# Shaping a minibinder for a DUF4258 protein

The target is a DUF4258 domain-containing protein from unclassified Euryarchaeota, possibly just one domain of it. Its binding site is a stretch of beta strands bordered by loops and helical residues.

Target sequence: MLPFDIDEISIDVSKHFRNTWMRKWNWDQFDLREALREAYRVSRLGGMKWEVFVRKHGGKKLVIVYDAQTEEVFVITGAEG

Starting binder, an 88-residue helical minibinder: MKGLRRVKKKLIKVKKKAPKKAKPFIQVLIDDIEDVVNNNLSKEELQLKVNIGIGAMDEMIKFGASKEGIKLAKKAIKLFKEAAAAKN

The two are predicted to dock like this:
């Protein structure tokens, strides 16, 4: 379960995630929010860093920074799997 | 690993003077360095640290981290790549 409300959270992406992973997966911002909504595994990696596993045309992993004070999520990289 | 510990010490100093919005991403690098130096990570885990590092550096640049901070982030990423390359 995500530590934030997917319908209310501000989601931003790093240049790396947009240009490498979103481009590879042909995702726009709507696809990203929907993938996060359907996360099937969520793990805290430490501090503000979280690992989110999603299933969208195959298994994928997102690494995010979640700032609970500002209610902001920054997706900083992805991975297959 | 001595290179990464030195980079961590310098990143801690840079974080203190960094813009508020950049600090979480500097901390991501600090935490990942600790993970690499304190644990026996797999090649895949180290490769993930490379990608995390690049993403964190992008946010550091976006939020105005110093040129010294960016050079340290690049050094950390390079050392993560070298560590990953040394694994089977």
């Amino acid at each position: 379960m995500l530590p934030f409300d997917i319908d209310e959270i501000s989601i931003d992406v790093s240049k790396h995630f947009r240009n490498t992973w979103m481009r590879k997966w042909n995702w726009d911002q709507f696809d990203l929010r929907e993938a996060l909504r359907e996360a099937y595994r969520v793990s805290r990696l430490g501090g503000m860093k979280w690992e989110v596993f999603v299933r969208k045309h195959g298994g994928k992993k997102l690494v995010i920074v979640y700032d609970a004070q500002t209610e902001e999520v920054f997706v900083i990289t992805g991975a297959e799997g | 690993m001595k290179g990464l510990r030195r980079v961590k010490k310098k990143l801690i100093k840079v974080k203190k003077k960094a813009p508020k919005k950049a600090k979480p991403f500097i901390q991501v690098l600090i935490d990942d360095i600790e993970d690499v130096v304190n644990n026996n990570l797999s090649k895949e885990e180290l490769q993930l640290k490379v990608n995390i590092g690049i993403g964190a550096m992008d946010e550091m640049i976006k939020f105005g981290a110093s040129k010294e901070g960016i050079k340290l982030a690049k050094k950390a990423i390079k050392l993560f790549k070298e560590a990953a390359a040394a694994k089977n």

All structures and binding effects here come from computation, not measurement. Each variant carries one or more swaps in the binder and is compared with the template, the best design so far.

## Helices 2 and 3 against the strands

Is K20R+I52T predicted to let the binder engage the target more strongly? Yes, and this variant becomes the template. On helix 2, Lys20 has no steady contact, whereas Arg20 forms a salt bridge with target Asp67 and a hydrogen bond to Gln69. On helix 3, Thr52 loosens the packing that Ile52 has against target Lys49 and Val63. Binder Asn51 also loses its hydrogen bond to target His16. Neither swap can take the credit alone.

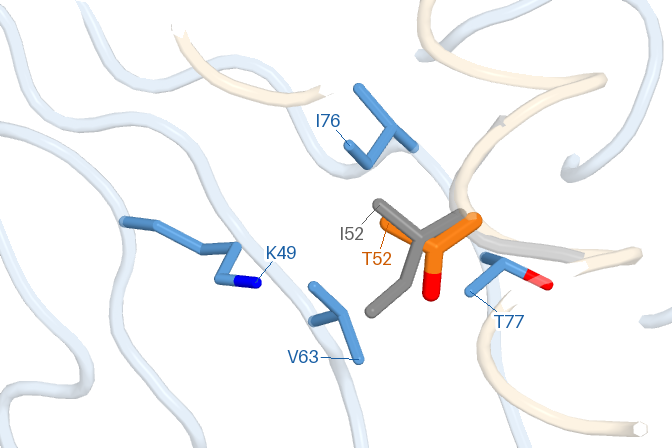
I52T near target Lys49, Val63, Ile76 and Thr77, with the old side chain gray, the new one orange and target residues blue. The close-ups each come from a single predicted structure, whose polar contacts are dashed; only those that persist from model to model count as bonds in the text.

Would R20D+K49E+G55L+E59Q help or hurt the modelled interaction? It would hurt badly, leaving no reliable pose to inspect. Asp20 may bring a repelling charge toward target Asp67, and Leu55 adds bulk where glycine skims target Ser14, His16 and Ile76. Any benefit from reversing the charge of binder Lys49, which lies near the target's own Lys49, is hidden.

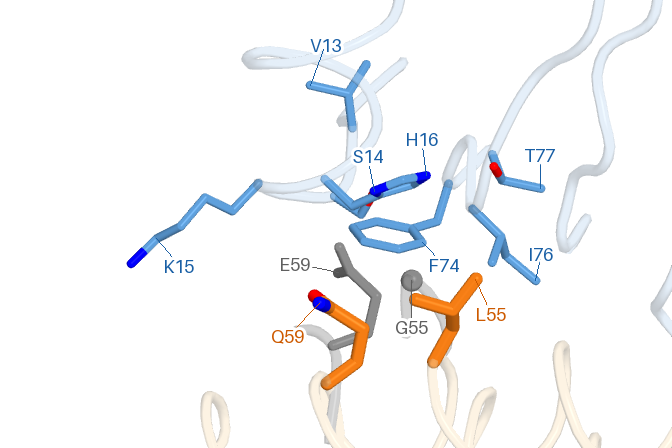
E59Q and G55L near target Ser14, His16, Phe74 and Ile76.

Is it true that R20K+N51D+E59N+K75E would impair predicted recognition? True, it would. Lys20 gives up the salt bridge to target Asp67, and Asn59 loses the packing and backbone hydrogen bond that Glu59 has with target Ser14. Asp51 rests on target His16 and Thr77 as Asn51 does, while position 75 stays out of contact. The lost contacts are plausible causes, though none is isolated.

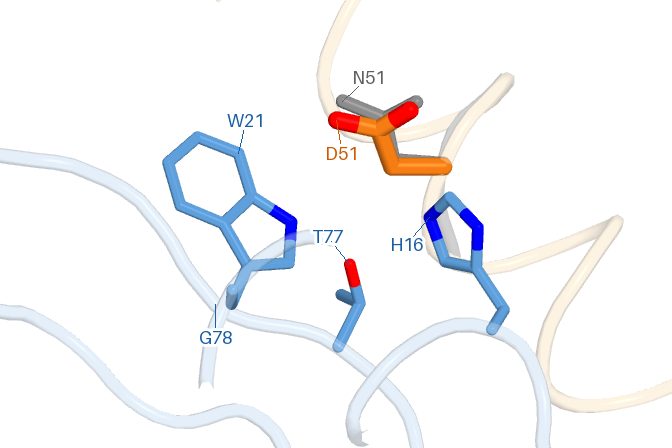
N51D near target His16, Trp21, Thr77 and Gly78.

In which direction does R20F+K49H+A56F+E59R shift predicted affinity? Sharply downward, and no trustworthy pose emerges. Phe20 cannot form a salt bridge, Phe56 is far bulkier than the alanine brushing target Ile76, and Arg59 reverses a charge beside target Ser14. Any of these could contribute.

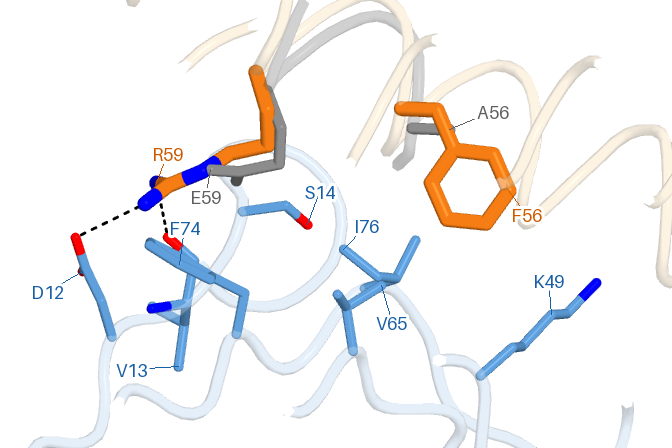
E59R and A56F near target Asp12, Ser14, Val65, Phe74 and Ile76.

Hypothetically, would G55A make binding worse or better? Much worse, by prediction, with no dependable pose. Binder Gly55 only grazes target Ser14, His16 and Ile76, yet one added methyl group is enough. Helix 3 probably lies too close to the target here to admit a side chain, which would also fit the loss with the Leu55 variant.

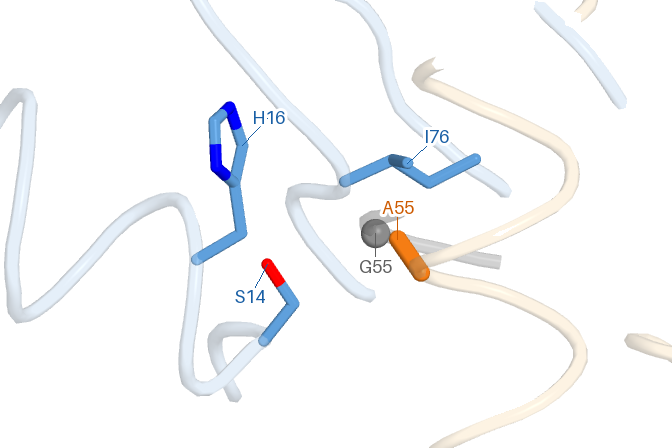
G55A near target Ser14, His16 and Ile76.

Is P24D+L48F+K49R+N51L expected to engage the target more strongly? No, far less strongly, and its placement is uncertain. Asp24 puts a charge where proline packs against target Met48, and Leu51 removes a polar group beside target His16 and Thr77. Phe48 adds bulk near target Val63, while Arg49 keeps a positive charge near target Lys49. The blame cannot be divided.

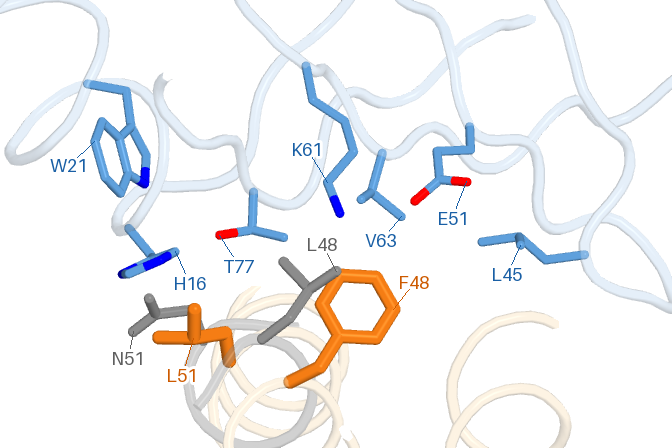
L48F and N51L near target His16, Trp21, Lys61, Val63 and Thr77.

## The rim and the face around target Phe74

Would R20T help or hurt the predicted interaction? Neither, really, and the template stays. Thr20 loses the links to target Asp67 and Gln69 at no evident cost. These polar contacts may be worth little because water competes for the same groups.

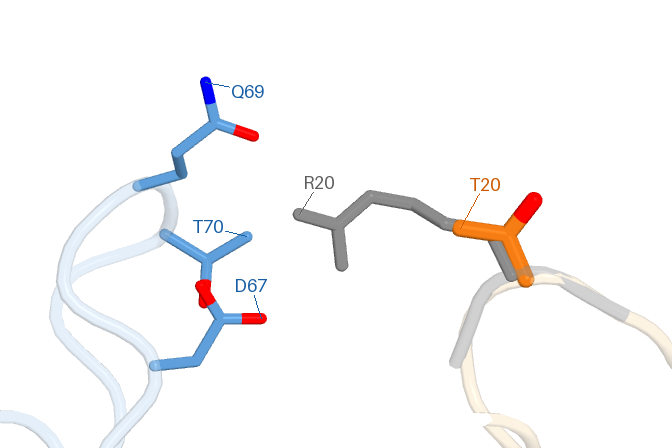
R20T near target Asp67, Gln69 and Thr70.

Is it true that E59L would impair modelled recognition? Not true; recognition improves, and this becomes the template. Leu59 gives up the hydrogen bond to the backbone of target Ser14, but still packs against that residue and now reaches Phe74. Binder Phe25 loses touch with target Ile76. The gain suggests that a nonpolar side chain suits this spot better than a carboxylate, which is costly to bury beside an aromatic ring.

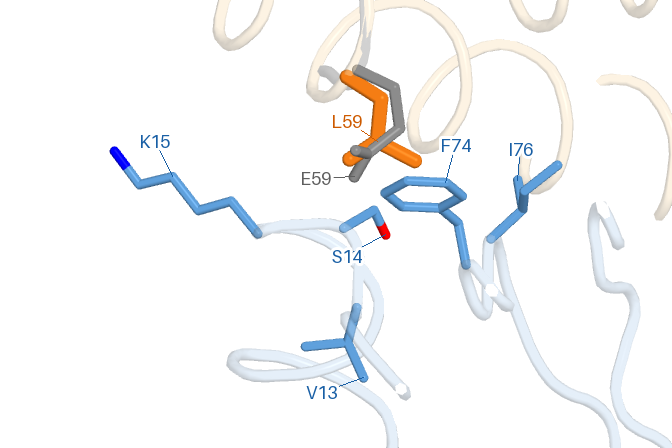
E59L near target Ser14, Phe74 and Ile76.

Which way does F25V+N51Y+D58E+K62L move expected affinity? Steeply down. The smaller Val25 keeps target Phe74 but loses Val65, and Tyr51 no longer rests on target His16. Leu62 cannot keep the salt bridge to target Asp12. Glu58 adds a hydrogen bond to the backbone of target Lys15, and binder Arg20 and Lys21 find new acidic partners, but these gains evidently do not compensate.

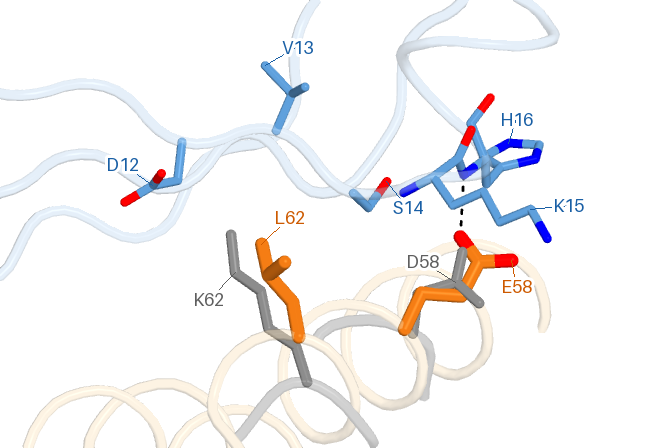
D58E and K62L near target Asp12, Val13, Lys15 and His16.

## Helix 3 from target His16 to Asp12

Would I54T make this binder worse or better in the model? Neither, so it is not kept. Thr54 leans on target His16 just as Ile54 does, although binder Leu48 loses its packing with target Val63. The histidine contact apparently does not need a large hydrophobic partner.

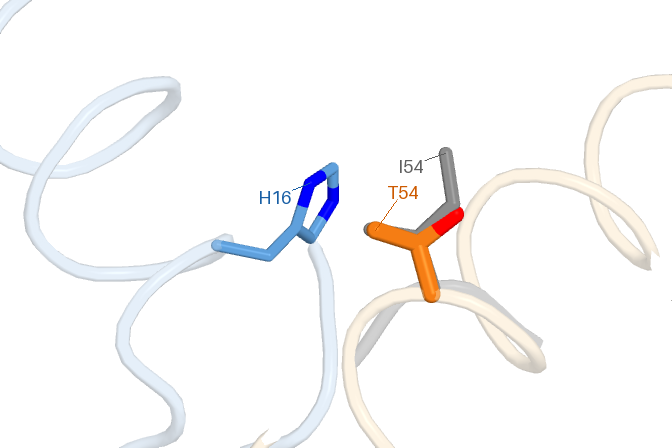
I54T beside target His16.

Will P24I+N51D+A56L+K62Q give stronger predicted engagement? Yes, and all four swaps enter the template. Where Asn51 only packs, Asp51 hydrogen-bonds to target His16, Trp21 and Thr77, whose side chains can all donate to a carboxylate. Leu56 packs against target Ile76, which alanine scarcely reaches, and binder Leu59 joins it there. Ile24 keeps the contact with target Met48, while Gln62 trades a salt bridge to target Asp12 for a hydrogen bond. No single swap is shown to be responsible, and Asp51 forms no such network in the earlier variant containing it.

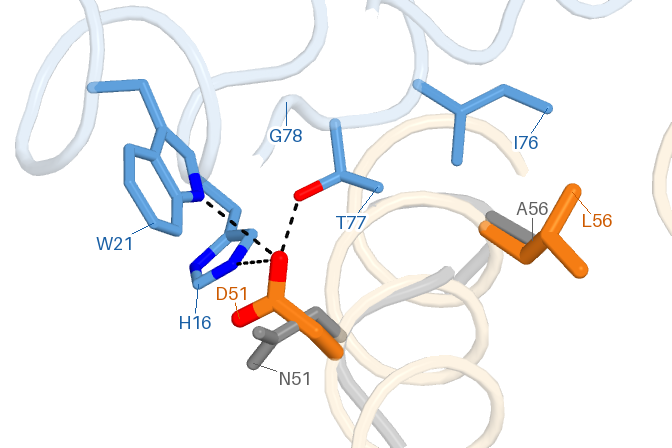
N51D and A56L near target His16, Trp21, Ile76 and Thr77.

Would D32P+Q62E help or hurt the computed interaction? Hurt. Glu62 replaces the hydrogen bond to target Asp12 with a nearby like charge. Pro32 removes the salt bridge to target Lys49 and may distort helix 2. Both changes are plausible causes.

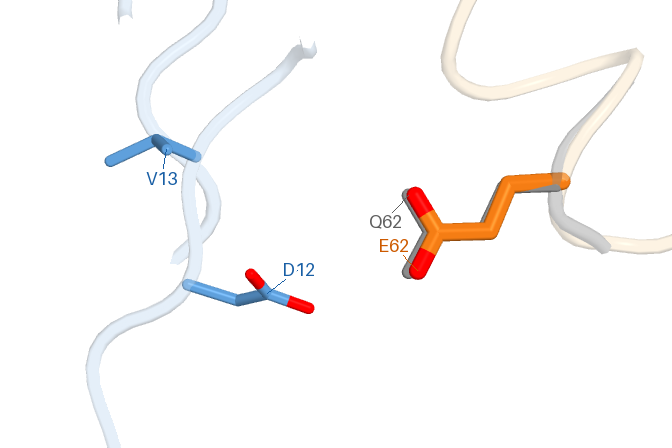
Q62E near target Asp12 and Val13.

Is it true that R20K would impair predicted recognition? Not true; it holds about steady, and the template is unchanged. Lys20 makes none of the arginine's contacts with target Asp67 and Gln69. As with threonine, those contacts appear dispensable.

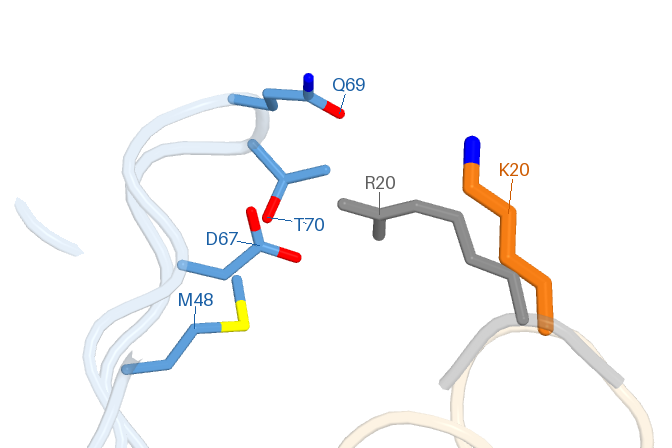
R20K near target Met48, Asp67, Gln69 and Thr70.

In which direction does I54V shift affinity? Neither; it is predicted to stay much the same, and Ile54 remains. Valine still packs against target His16. Isoleucine, threonine and valine all branch at the beta carbon, and that shared shape may be enough here.

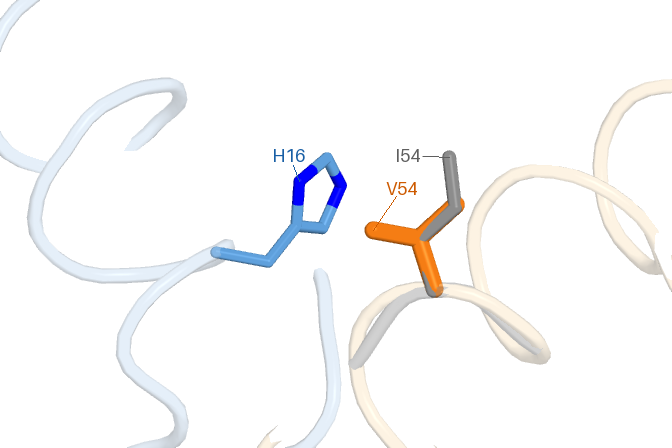
I54V beside target His16.

## The nonpolar center and its polar borders

Hypothetically, would T52V make binding worse or better? Neither, as modelled, so Thr52 stays. Replacing the hydroxyl with a methyl turns glancing contacts into packing against target Val63 and Ile76. The contacts do not explain why this brings no gain.

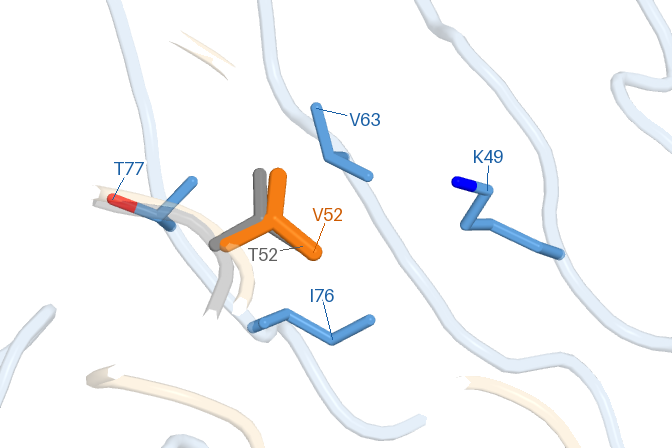
T52V near target Lys49, Val63, Ile76 and Thr77.

Is F25P+D32I predicted to engage the target more strongly? No, far less strongly. Pro25 loses the phenylalanine's packing against target Val65 and Phe74, and may strain helix 2. Ile32 forfeits the salt bridge to target Lys49, and binder Gln62 shifts from target Asp12 to nearby backbone. Both variants replacing Phe25 fare badly, suggesting that its ring matters, though each carries other swaps.

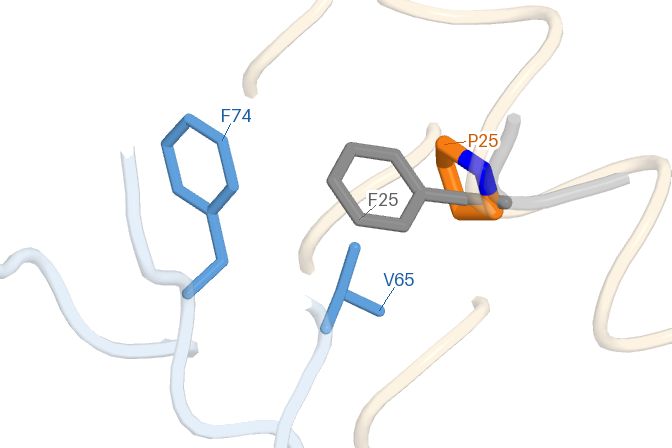
F25P near target Val65 and Phe74.

Would K21M+V28A+L59M+F63L help or hurt the expected interaction? It would hurt greatly. Met21 still touches target Phe74, but lacks the lysine's salt bridges to Asp67 and Glu72 and its hydrogen bond to Thr70. Met59 loses target Ile76, and Leu63 falls away from target Phe74. Ala28 keeps contact with target Lys49 and adds a hydrogen bond from its own backbone. Weaker charge pairing and thinner nonpolar packing probably share the blame.

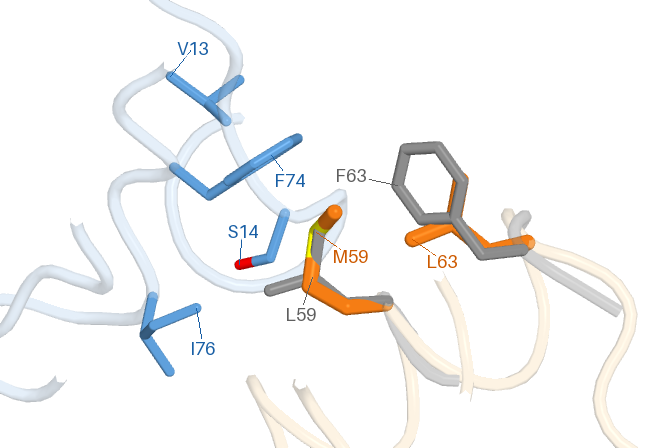
L59M and F63L near target Ser14, Phe74 and Ile76.

Is it true that R20K+K21M+L48M+D51R would impair modelled recognition? True, severely. Arg51 loses the aspartate's hydrogen bonds to target His16, Trp21 and Thr77, and Met21 again abandons target Asp67 and Glu72. Met48 gains packing against target Lys61. Lys20 drops its contacts, but that swap is neutral alone, so positions 21 and 51 are the likelier causes.

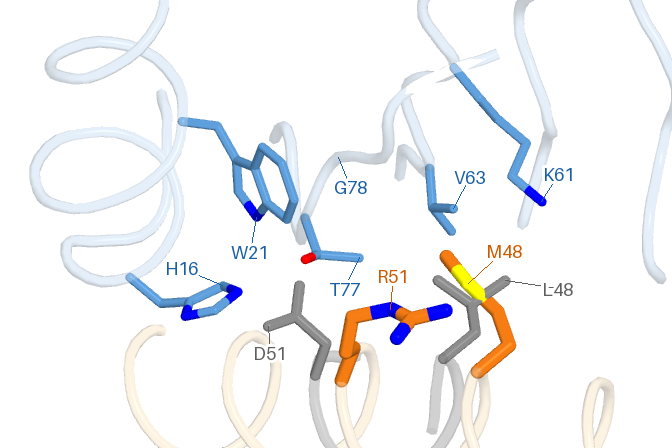
D51R and L48M near target His16, Trp21, Lys61 and Thr77.

## The whole interface

The best design carries K20R+P24I+N51D+I52T+A56L+E59L+K62Q. It is predicted to bind far better than the starting design, with a confidently modelled interface.

Final sequence: MKGLRRVKKKLIKVKKKAPRKAKIFIQVLIDDIEDVVNNNLSKEELQLKVDTGIGLMDLMIQFGASKEGIKLAKKAIKLFKEAAAAKN

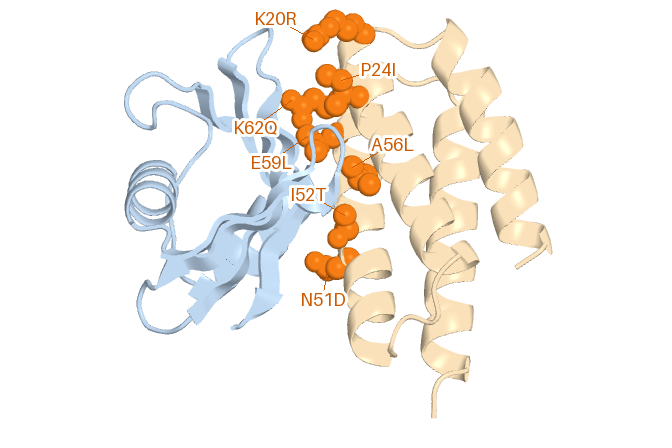
The final complex, with the target pale blue, the binder pale orange and side chains that differ from the start shown as orange spheres.

The predictions favor a nonpolar center, with binder Phe25, Leu56, Leu59 and Phe63 covering target Val65, Phe74 and Ile76, and Ile24 against Met48. They also favor glycine at binder position 55, where even alanine is too much. Leu59 and Gly55 have the firmest support, since single swaps test them.

Around that center, they favor complementary polar groups: binder Lys21 by target Asp67 and Glu72, Asp32 by target Lys49, Asp51 among target His16, Trp21 and Thr77, and a hydrogen-bond donor such as Gln62 by target Asp12. These preferences rest on combined swaps and are less certain. Binder positions 20, 52 and 54 tolerate the single swaps tried.

The changes to avoid, on these predictions, are any side chain at 55, shrinking the phenylalanines, proline at 25 or 32, losing the positive charge at 21, a bulky residue at 51, and an acid facing target Asp12.